The site on TolC from Rhabdobacter roseus poses a problem of mixed chemistry. Its helices present leucines and aromatic rings among acidic and amide side chains, so a binder has to cover greasy surface without stranding the polar groups beside it. We start from a lysine-rich, two-helix minibinder of 69 residues. All structures and binding outcomes here are computed, and none has been measured in an assay.

Target: MSSNPYLRLARQELLIASRSTDLEKTTLLPQFKVGYLNQSLIGDYRRNGADVFYGAGKRFHSVEAGLAIPIFRGASKARIEAGRISEELARNQLAVAEIQLGTQLRQAVRAYQATEQSLTLYEEQNLPLAGEIRAKATLAYEAGEIGYLEFAQALNRALDIQSRYLDLLDEHNRVVIEIEFLLGQ

Starting binder: KKKIKKLRKMIKKSKKSIKKLKKLQKKENKNSPKKSSKSPSKKEKKLALKLVKLFQLLEEVIQQLIKER

A model of the two together, with the target as the first chain:
Amino acid sequence: MSSNPYLRLARQELLIASRSTDLEKTTLLPQFKVGYLNQSLIGDYRRNGADVFYGAGKRFHSVEAGLAIPIFRGASKARIEAGRISEELARNQLAVAEIQLGTQLRQAVRAYQATEQSLTLYEEQNLPLAGEIRAKATLAYEAGEIGYLEFAQALNRALDIQSRYLDLLDEHNRVVIEIEFLLGQ
Amino acid sequence: KKKIKKLRKMIKKSKKSIKKLKKLQKKENKNSPKKSSKSPSKKEKKLALKLVKLFQLLEEVIQQLIKER
Repeated sequence: MSSNPYLRLARQELLIASRSTDLEKTTLLPQFKVGYLNQSLIGDYRRNGADVFYGAGKRFHSVEAGLAIPIFRGASKARIEAGRISEELARNQLAVAEIQLGTQLRQAVRAYQATEQSLTLYEEQNLPLAGEIRAKATLAYEAGEIGYLEFAQALNRALDIQSRYLDLLDEHNRVVIEIEFLLGQ
Repeated sequence: KKKIKKLRKMIKKSKKSIKKLKKLQKKENKNSPKKSSKSPSKKEKKLALKLVKLFQLLEEVIQQLIKER
């Protein structure tokens, strides 16, 4: 069940929504900025021949420590609340996917049981009947009791029984494949 | 599954053969409406034998499939 690709995708989307909500919560925390202002050491380009005073003549080493407190907390709270709603939506989508998968699996198991019972019935009753129809029609035709058209119609009925068995076997195999898919195998 | 596809092709062939037999029977009935059905032609006997052989072949393959199930 947990190996099903559809459930794995739904779980990944929930994890992403949860991580995004956690990330948005950090935007409410005070931010500390530690800057190194040696601007004069890098701002110059070689076009200025005497521009030592533009950034290289004196080196100022300053450490900027700042506290950035968000003053527009309404936007950050709106993003956090949107993240919570998205996480709740992802949780609801996961719950729906789990219910849908369980329903699909139960329906597939019921179809498996029904086709198994029908296959057993054909094997024990309908296929022997088809052989009996063929045998009796052959004997009656050889004895002259039925014409060719009646013989061909009887044999066609027996062939239809065989064809229905093959269709049922094919349906049974498809149900087995569906169950394997739903279980992630 | 490959065996099931092969069997379906054989069943489709047999149904086409039966349709051809029904067409042939209709033509003979129009040409000779007073003919009794007790004396089949050589062609009808050969087609009947082919149908019986087809049924027996299909039955054999189906029994093999039952064992594999």

Residues numbered above 100 below belong to the target, and the rest to the binder. Each variant is made from, and compared with, the best design so far, which I call the template.

## Variant 1: Ile62 and Leu65

Given Ile62 to Met and Leu65 to Gly, predicted binding drops. In the template, these second-helix residues lie against the target, Ile62 on Gln162 and Tyr165, and Leu65 on Leu169. The variant cannot be placed reliably, so there are no new contacts to read. Glycine removes a hydrophobic side chain and tends to loosen a helix, but methionine may share the blame. We keep the starting design.

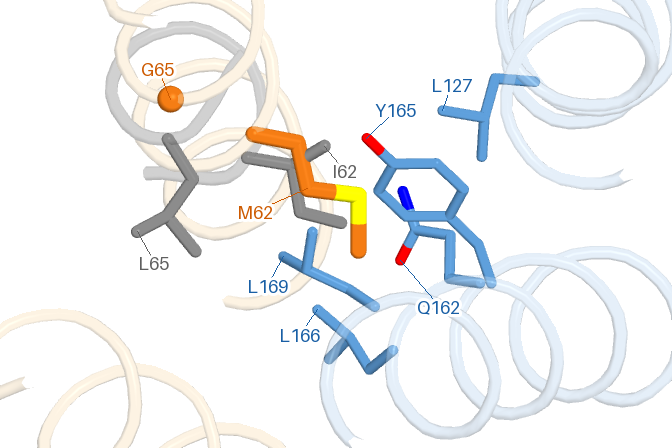
Ile62 to Met and Leu65 to Gly near target Gln162, Tyr165 and Leu169, with old side chains gray, new ones orange and target residues blue. In every panel, a dashed line is a polar contact in that particular model; some don't hold up in repeat predictions, and the text doesn't count them.

## Variant 2: Ile4, Phe55, Leu65 and Arg69

Changing Ile4 to Met, Phe55 to Pro, Leu65 to Trp and Arg69 to Glu decreases the binder's computed affinity. Again no dependable pose emerges. Phe55 covered a broad patch including Arg134, Leu155 and Leu159, and a proline in mid-helix would likely kink the backbone. Arg69 paired with Glu116 and Glu123, which should repel a glutamate. With both residues on Leu169 also changed, no single cause can be assigned, and all the edits are discarded.

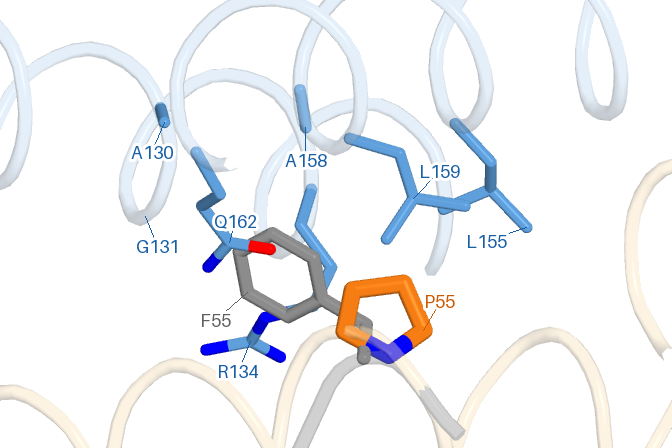
Phe55 to Pro beside target Arg134, Leu155, Leu159 and Gln162.

## Variant 3: Ser37 and Ile62

The expected effect of Ser37 to Ala with Ile62 to Tyr is detrimental. The binding geometry becomes uncertain here too. Ser37 sits in the connecting loop and only grazed Gly147 and Tyr148, so I suspect position 62, where a large ring may not fit against Gln162 and Tyr165. The template stands.

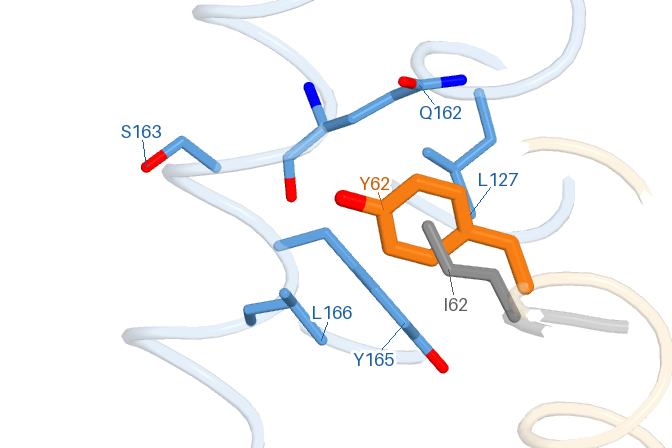
Ile62 to Tyr among target Leu127, Gln162, Tyr165 and Leu166.

## Variant 4: Lys1 and Lys38

According to the model, Lys1 to Glu and Lys38 to Asp likely have little effect on binding. Lys1 brushed Asn173 and Ile177, and the glutamate still brushes Ile177. In the loop, the aspartate gives up a marginal contact with Gly144. Both charges probably face mostly solvent, which would explain why reversing them matters so little. Neither edit is kept.

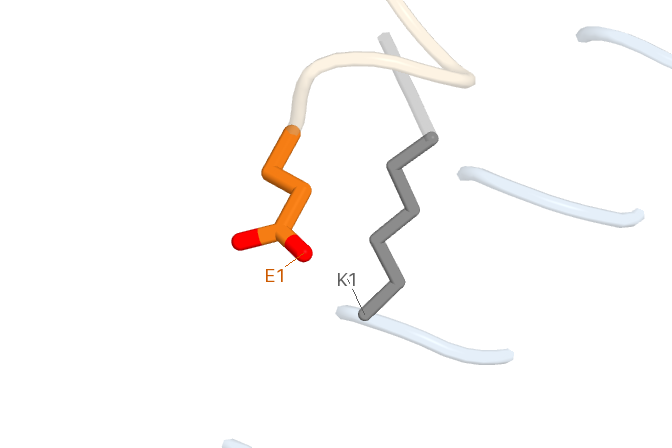
Lys1 to Glu, with the old binder laid onto the new pose and no target residue near enough to draw.

## Variant 5: Ile4, Ala48, Phe55 and Leu65

With Ile4 to Met, Ala48 to Val, Phe55 to Met and Leu65 to Ile, the binder is predicted to bind more tightly. Met4 reaches Leu166 as well as Leu169. Val48 stays on Phe151 and trades Tyr148 for Tyr141. Met55 covers less than the phenylalanine did but holds Arg134, Leu155 and Leu159, while Ile65 sits only lightly on Leu169. Elsewhere, Ile18 gains Leu155 and Gln25 gains Tyr148.

A flexible methionine in place of a rigid ring may let the helices settle differently, though the credit belongs to the set. This becomes the template.

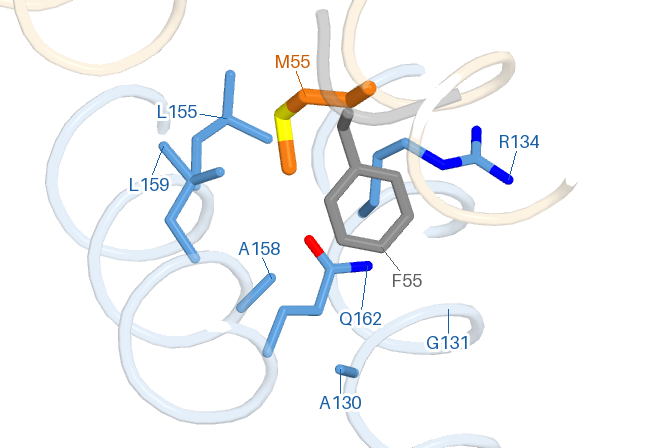
Phe55 to Met against target Arg134, Leu155 and Leu159.

## Variant 6: Gln25 and Leu58

The binder bearing Gln25 to Asn and Leu58 to Ile is predicted to engage the target far more tightly than the template does. Asn25, on the first helix, keeps the contact with Tyr148 using a shorter amide. Ile58 only skims Leu159 and Gln162, whereas the leucine rested on Gln162, and Ile11 shifts from Leu166 toward those same residues. These modest changes do not explain so large a gain. Both edits go forward.

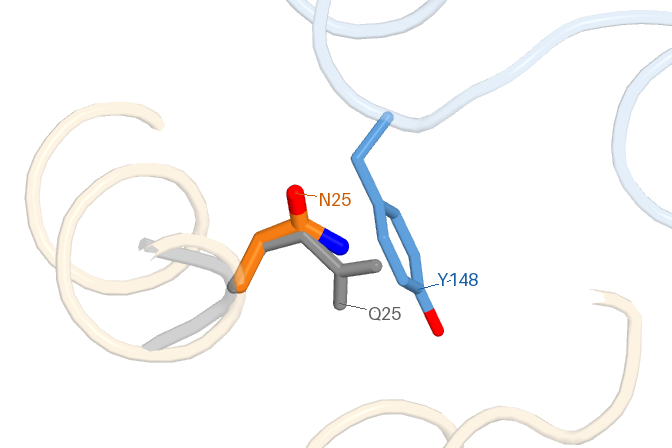
Gln25 to Asn next to target Tyr148.

## Variant 7: Lys22 and Gln56

Given Lys22 to Tyr and Gln56 to Leu, modelled binding rises. Lys22 had no lasting contact, whereas the tyrosine lies across Leu149, Ala152 and Gln153. A ring with a polar tip suits such a partly greasy, partly polar patch. Leu56 has less contact with Arg134 than the glutamine did. Along the first helix, Lys15 gains a hydrogen bond to Asn156, Leu21 meets Ala152 and Leu24 meets Tyr148. The added first-helix coverage is the likelier cause, although the edits are not separated. Both enter the template.

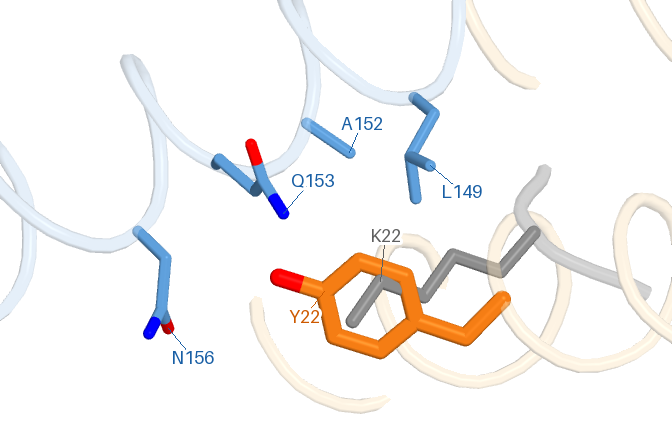
Lys22 to Tyr by target Leu149, Ala152, Gln153 and Asn156.

## Variant 8: Ser14 and Glu44

Changing Ser14 to Ala and Glu44 to Met leaves computed affinity about where it was. Alanine sits on Leu159 as serine did, so the hydroxyl seems dispensable. Met44, on the second helix, keeps the contact with Tyr148 but cannot reproduce the glutamate's hydrogen bond to Tyr141. That loss appears tolerable, perhaps offset by new backbone hydrogen bonds elsewhere. The template is unchanged.

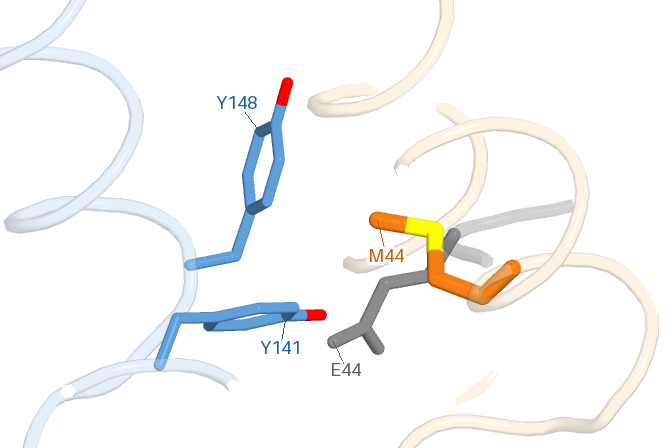
Glu44 to Met beside target Tyr141 and Tyr148.

## Variant 9: Ile18 and Glu44

The expected effect of Ile18 to Val with Glu44 to Met is unfavorable. Valine, shorter by one carbon, still meets Ala152 and Asn156 but no longer reaches Leu155. Met44 again lacks the bond to Tyr141, and Leu24, Asn25 and Glu28 lose interactions with Tyr148. Since Met44 was tolerated in variant 8, the shortened side chain at 18 is the stronger suspect. Neither edit is adopted.

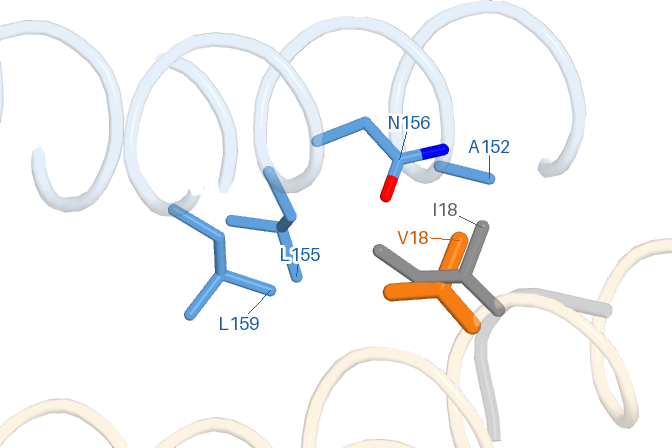
Ile18 to Val facing target Ala152, Leu155 and Asn156.

## Variant 10: Ile11 and Glu44

The model suggests that Ile11 to Leu with Glu44 to Met likely diminishes binding. Ile11 lay on Leu159 and Ser163, while leucine leaves Leu159 and meets Gln162, Ser163 and Leu166. Further along, Tyr22 slips off Leu149 and Gln153, and Met44 only grazes Tyr141. Moving the side chain's branch point may reseat the whole first helix, though Met44 could contribute. We stay with the template.

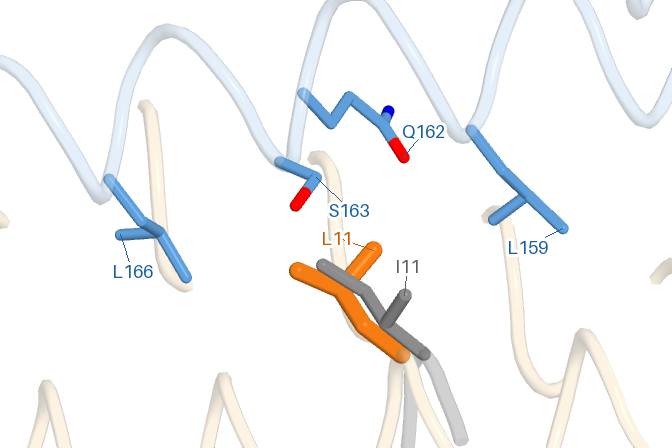
Ile11 to Leu among target Leu159, Gln162, Ser163 and Leu166.

## Variant 11: Ile18 and Tyr22

With Ile18 to Val and Tyr22 to Ile, the binder is predicted to bind much less tightly. Val18 again misses Leu155, and Ile22 makes only glancing contact with Leu149 and Ala152, leaving Gln153 altogether. Ile11 also loses Leu159, and Lys15 its bond to Asn156. Shrinking side chains a helical turn apart plausibly leaves this stretch underpacked. Both edits are dropped.

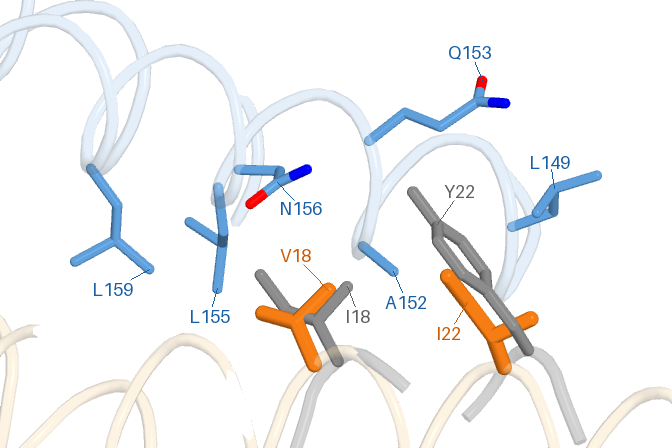
Ile18 to Val and Tyr22 to Ile opposite target Leu149, Ala152, Gln153 and Leu155.

## Variant 12: Lys1, Met4, Tyr22 and Glu44

The binder bearing Lys1 to Ser, Met4 to Gln, Tyr22 to Ile and Glu44 to Met is expected to engage the target about as tightly as the template does. Position 1 stays free of the target, Gln4 keeps Leu169 but not Leu166, and Met44 skims Tyr141 and Tyr148. Ile22 holds only Ala152, while Asn25 gains a hydrogen bond to Tyr148. So the ring at 22 is not essential, at least with Ile18 in place, and its loss alone is unlikely to account for variant 11. The template remains.

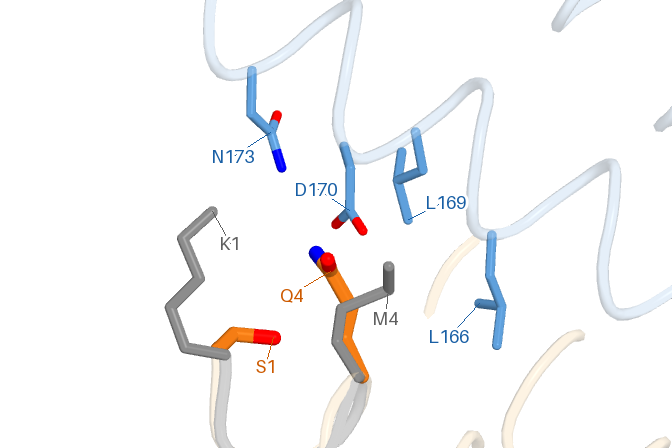
Met4 to Gln and Lys1 to Ser near target Leu166, Leu169, Asp170 and Asn173.

## Variant 13: Ile18 and Ile65

Given Ile18 to Val and Ile65 to Leu, predicted binding drops sharply. Val18 once more falls short of Leu155, and Leu51 loses Phe151. Leu65, the starting residue, now only brushes Leu166 and Leu169, where isoleucine sat firmly on Leu169. Valine at 18 is never tested alone, but its recurrence in poorer variants suggests that reaching Leu155 matters. Both isoleucines stay.

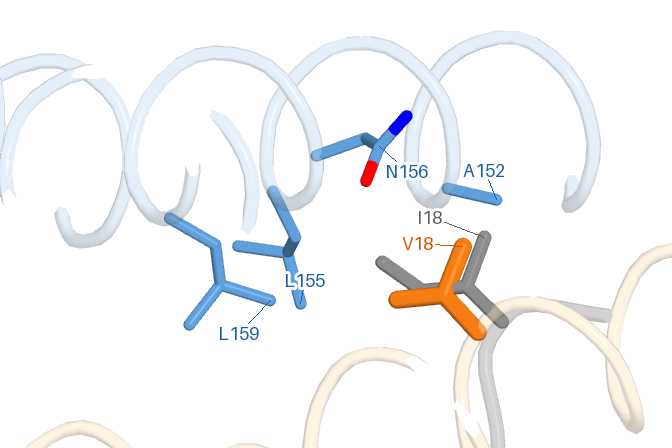
Ile18 to Val with target Ala152, Leu155, Asn156 and Leu159.

## Variant 14: Asn25 and Ile66

Changing Asn25 to Ile and Ile66 to Arg greatly decreases computed affinity. Ile25 touches Tyr148 and Leu149, but the backbone hydrogen bond to Tyr148 is gone. Arg66 lies on Glu123 as isoleucine did and bonds to its backbone, without forming the salt bridge one might expect. Meanwhile Leu24 loses Tyr148, Glu44 its bond to Tyr141, and Leu51 loses Phe151. I infer that the fit around the target's aromatic residues is disturbed, though either edit could be responsible. Neither is kept.

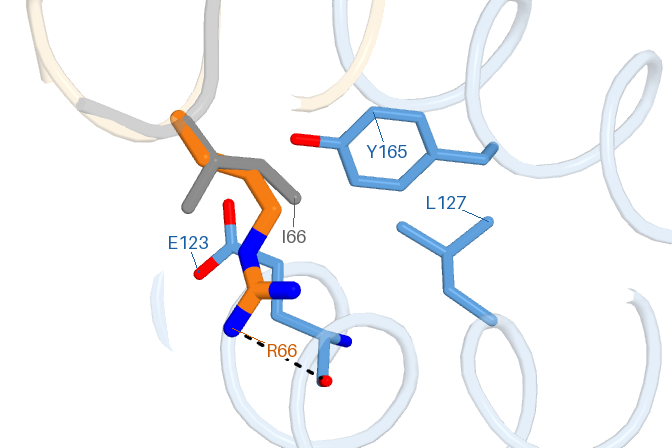
Ile66 to Arg near target Glu123, Leu127 and Tyr165.

## Variant 15: Ile11, Val52, Ile62 and Ile66

The expected effect of Ile11 to Trp, Val52 to Gln, Ile62 to His and Ile66 to Gln is strongly detrimental. No trustworthy complex is obtained. Tryptophan may crowd Leu159 and Ser163, while polar groups replace the aliphatic side chains on Phe151, on Leu127 and Tyr165, and on Glu123. Any of these could be costly, and none goes forward.

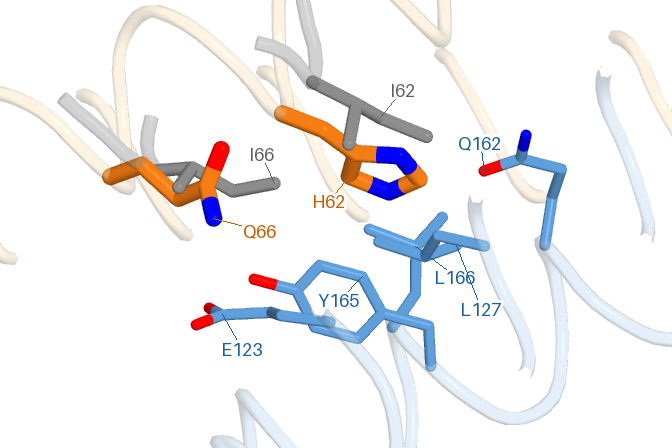
Ile62 to His and Ile66 to Gln by target Glu123, Leu127, Gln162 and Tyr165.

## What this target wants

The best design is variant 7, which also carries the edits of variants 5 and 6. It is predicted to bind far better than the start, with a confidently modelled interface.

Final binder: KKKMKKLRKMIKKSKKSIKKLYKLNKKENKNSPKKSSKSPSKKEKKLVLKLVKLMLLIEEVIQQIIKER

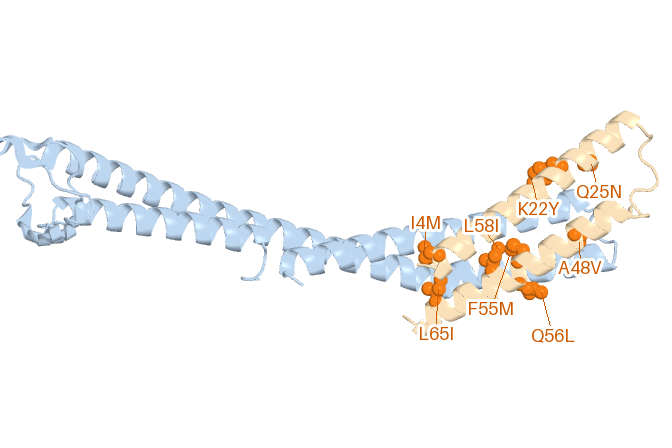
The final complex, with the target pale blue, the binder pale orange and side chains that differ from the start as orange spheres.

The predictions favor a closely fitted aliphatic core. On the first helix, that means Ile11 on Leu159 and Ile18 reaching Leu155. On the second, Val48, Leu51 and Val52 cover Phe151, Met55 covers Leu155 and Leu159, Ile62 rests on Leu127 and Tyr165, and Ile65 on Leu169. Asn25 and Ile58 arrive together with the largest predicted gain and are worth keeping as a pair, with Leu21, Leu24 and Glu28 joining Asn25 around Tyr148.

Complementary charges line the rim in the model: Arg8 with Asp167 and Asp170, Lys15 with Asp160, Glu59 with Arg134, and Arg69 with Glu116 and Glu123. Positions 1, 4, 14, 22, 38 and 44 show some tolerance.

The predictions disfavor shortening Ile18, reshaping Ile11, replacing Ile62, and putting proline, glycine, or bulky or polar side chains into the core. Because edits always come in groups, these preferences remain inferences, firmest where they recur, as at positions 18 and 62.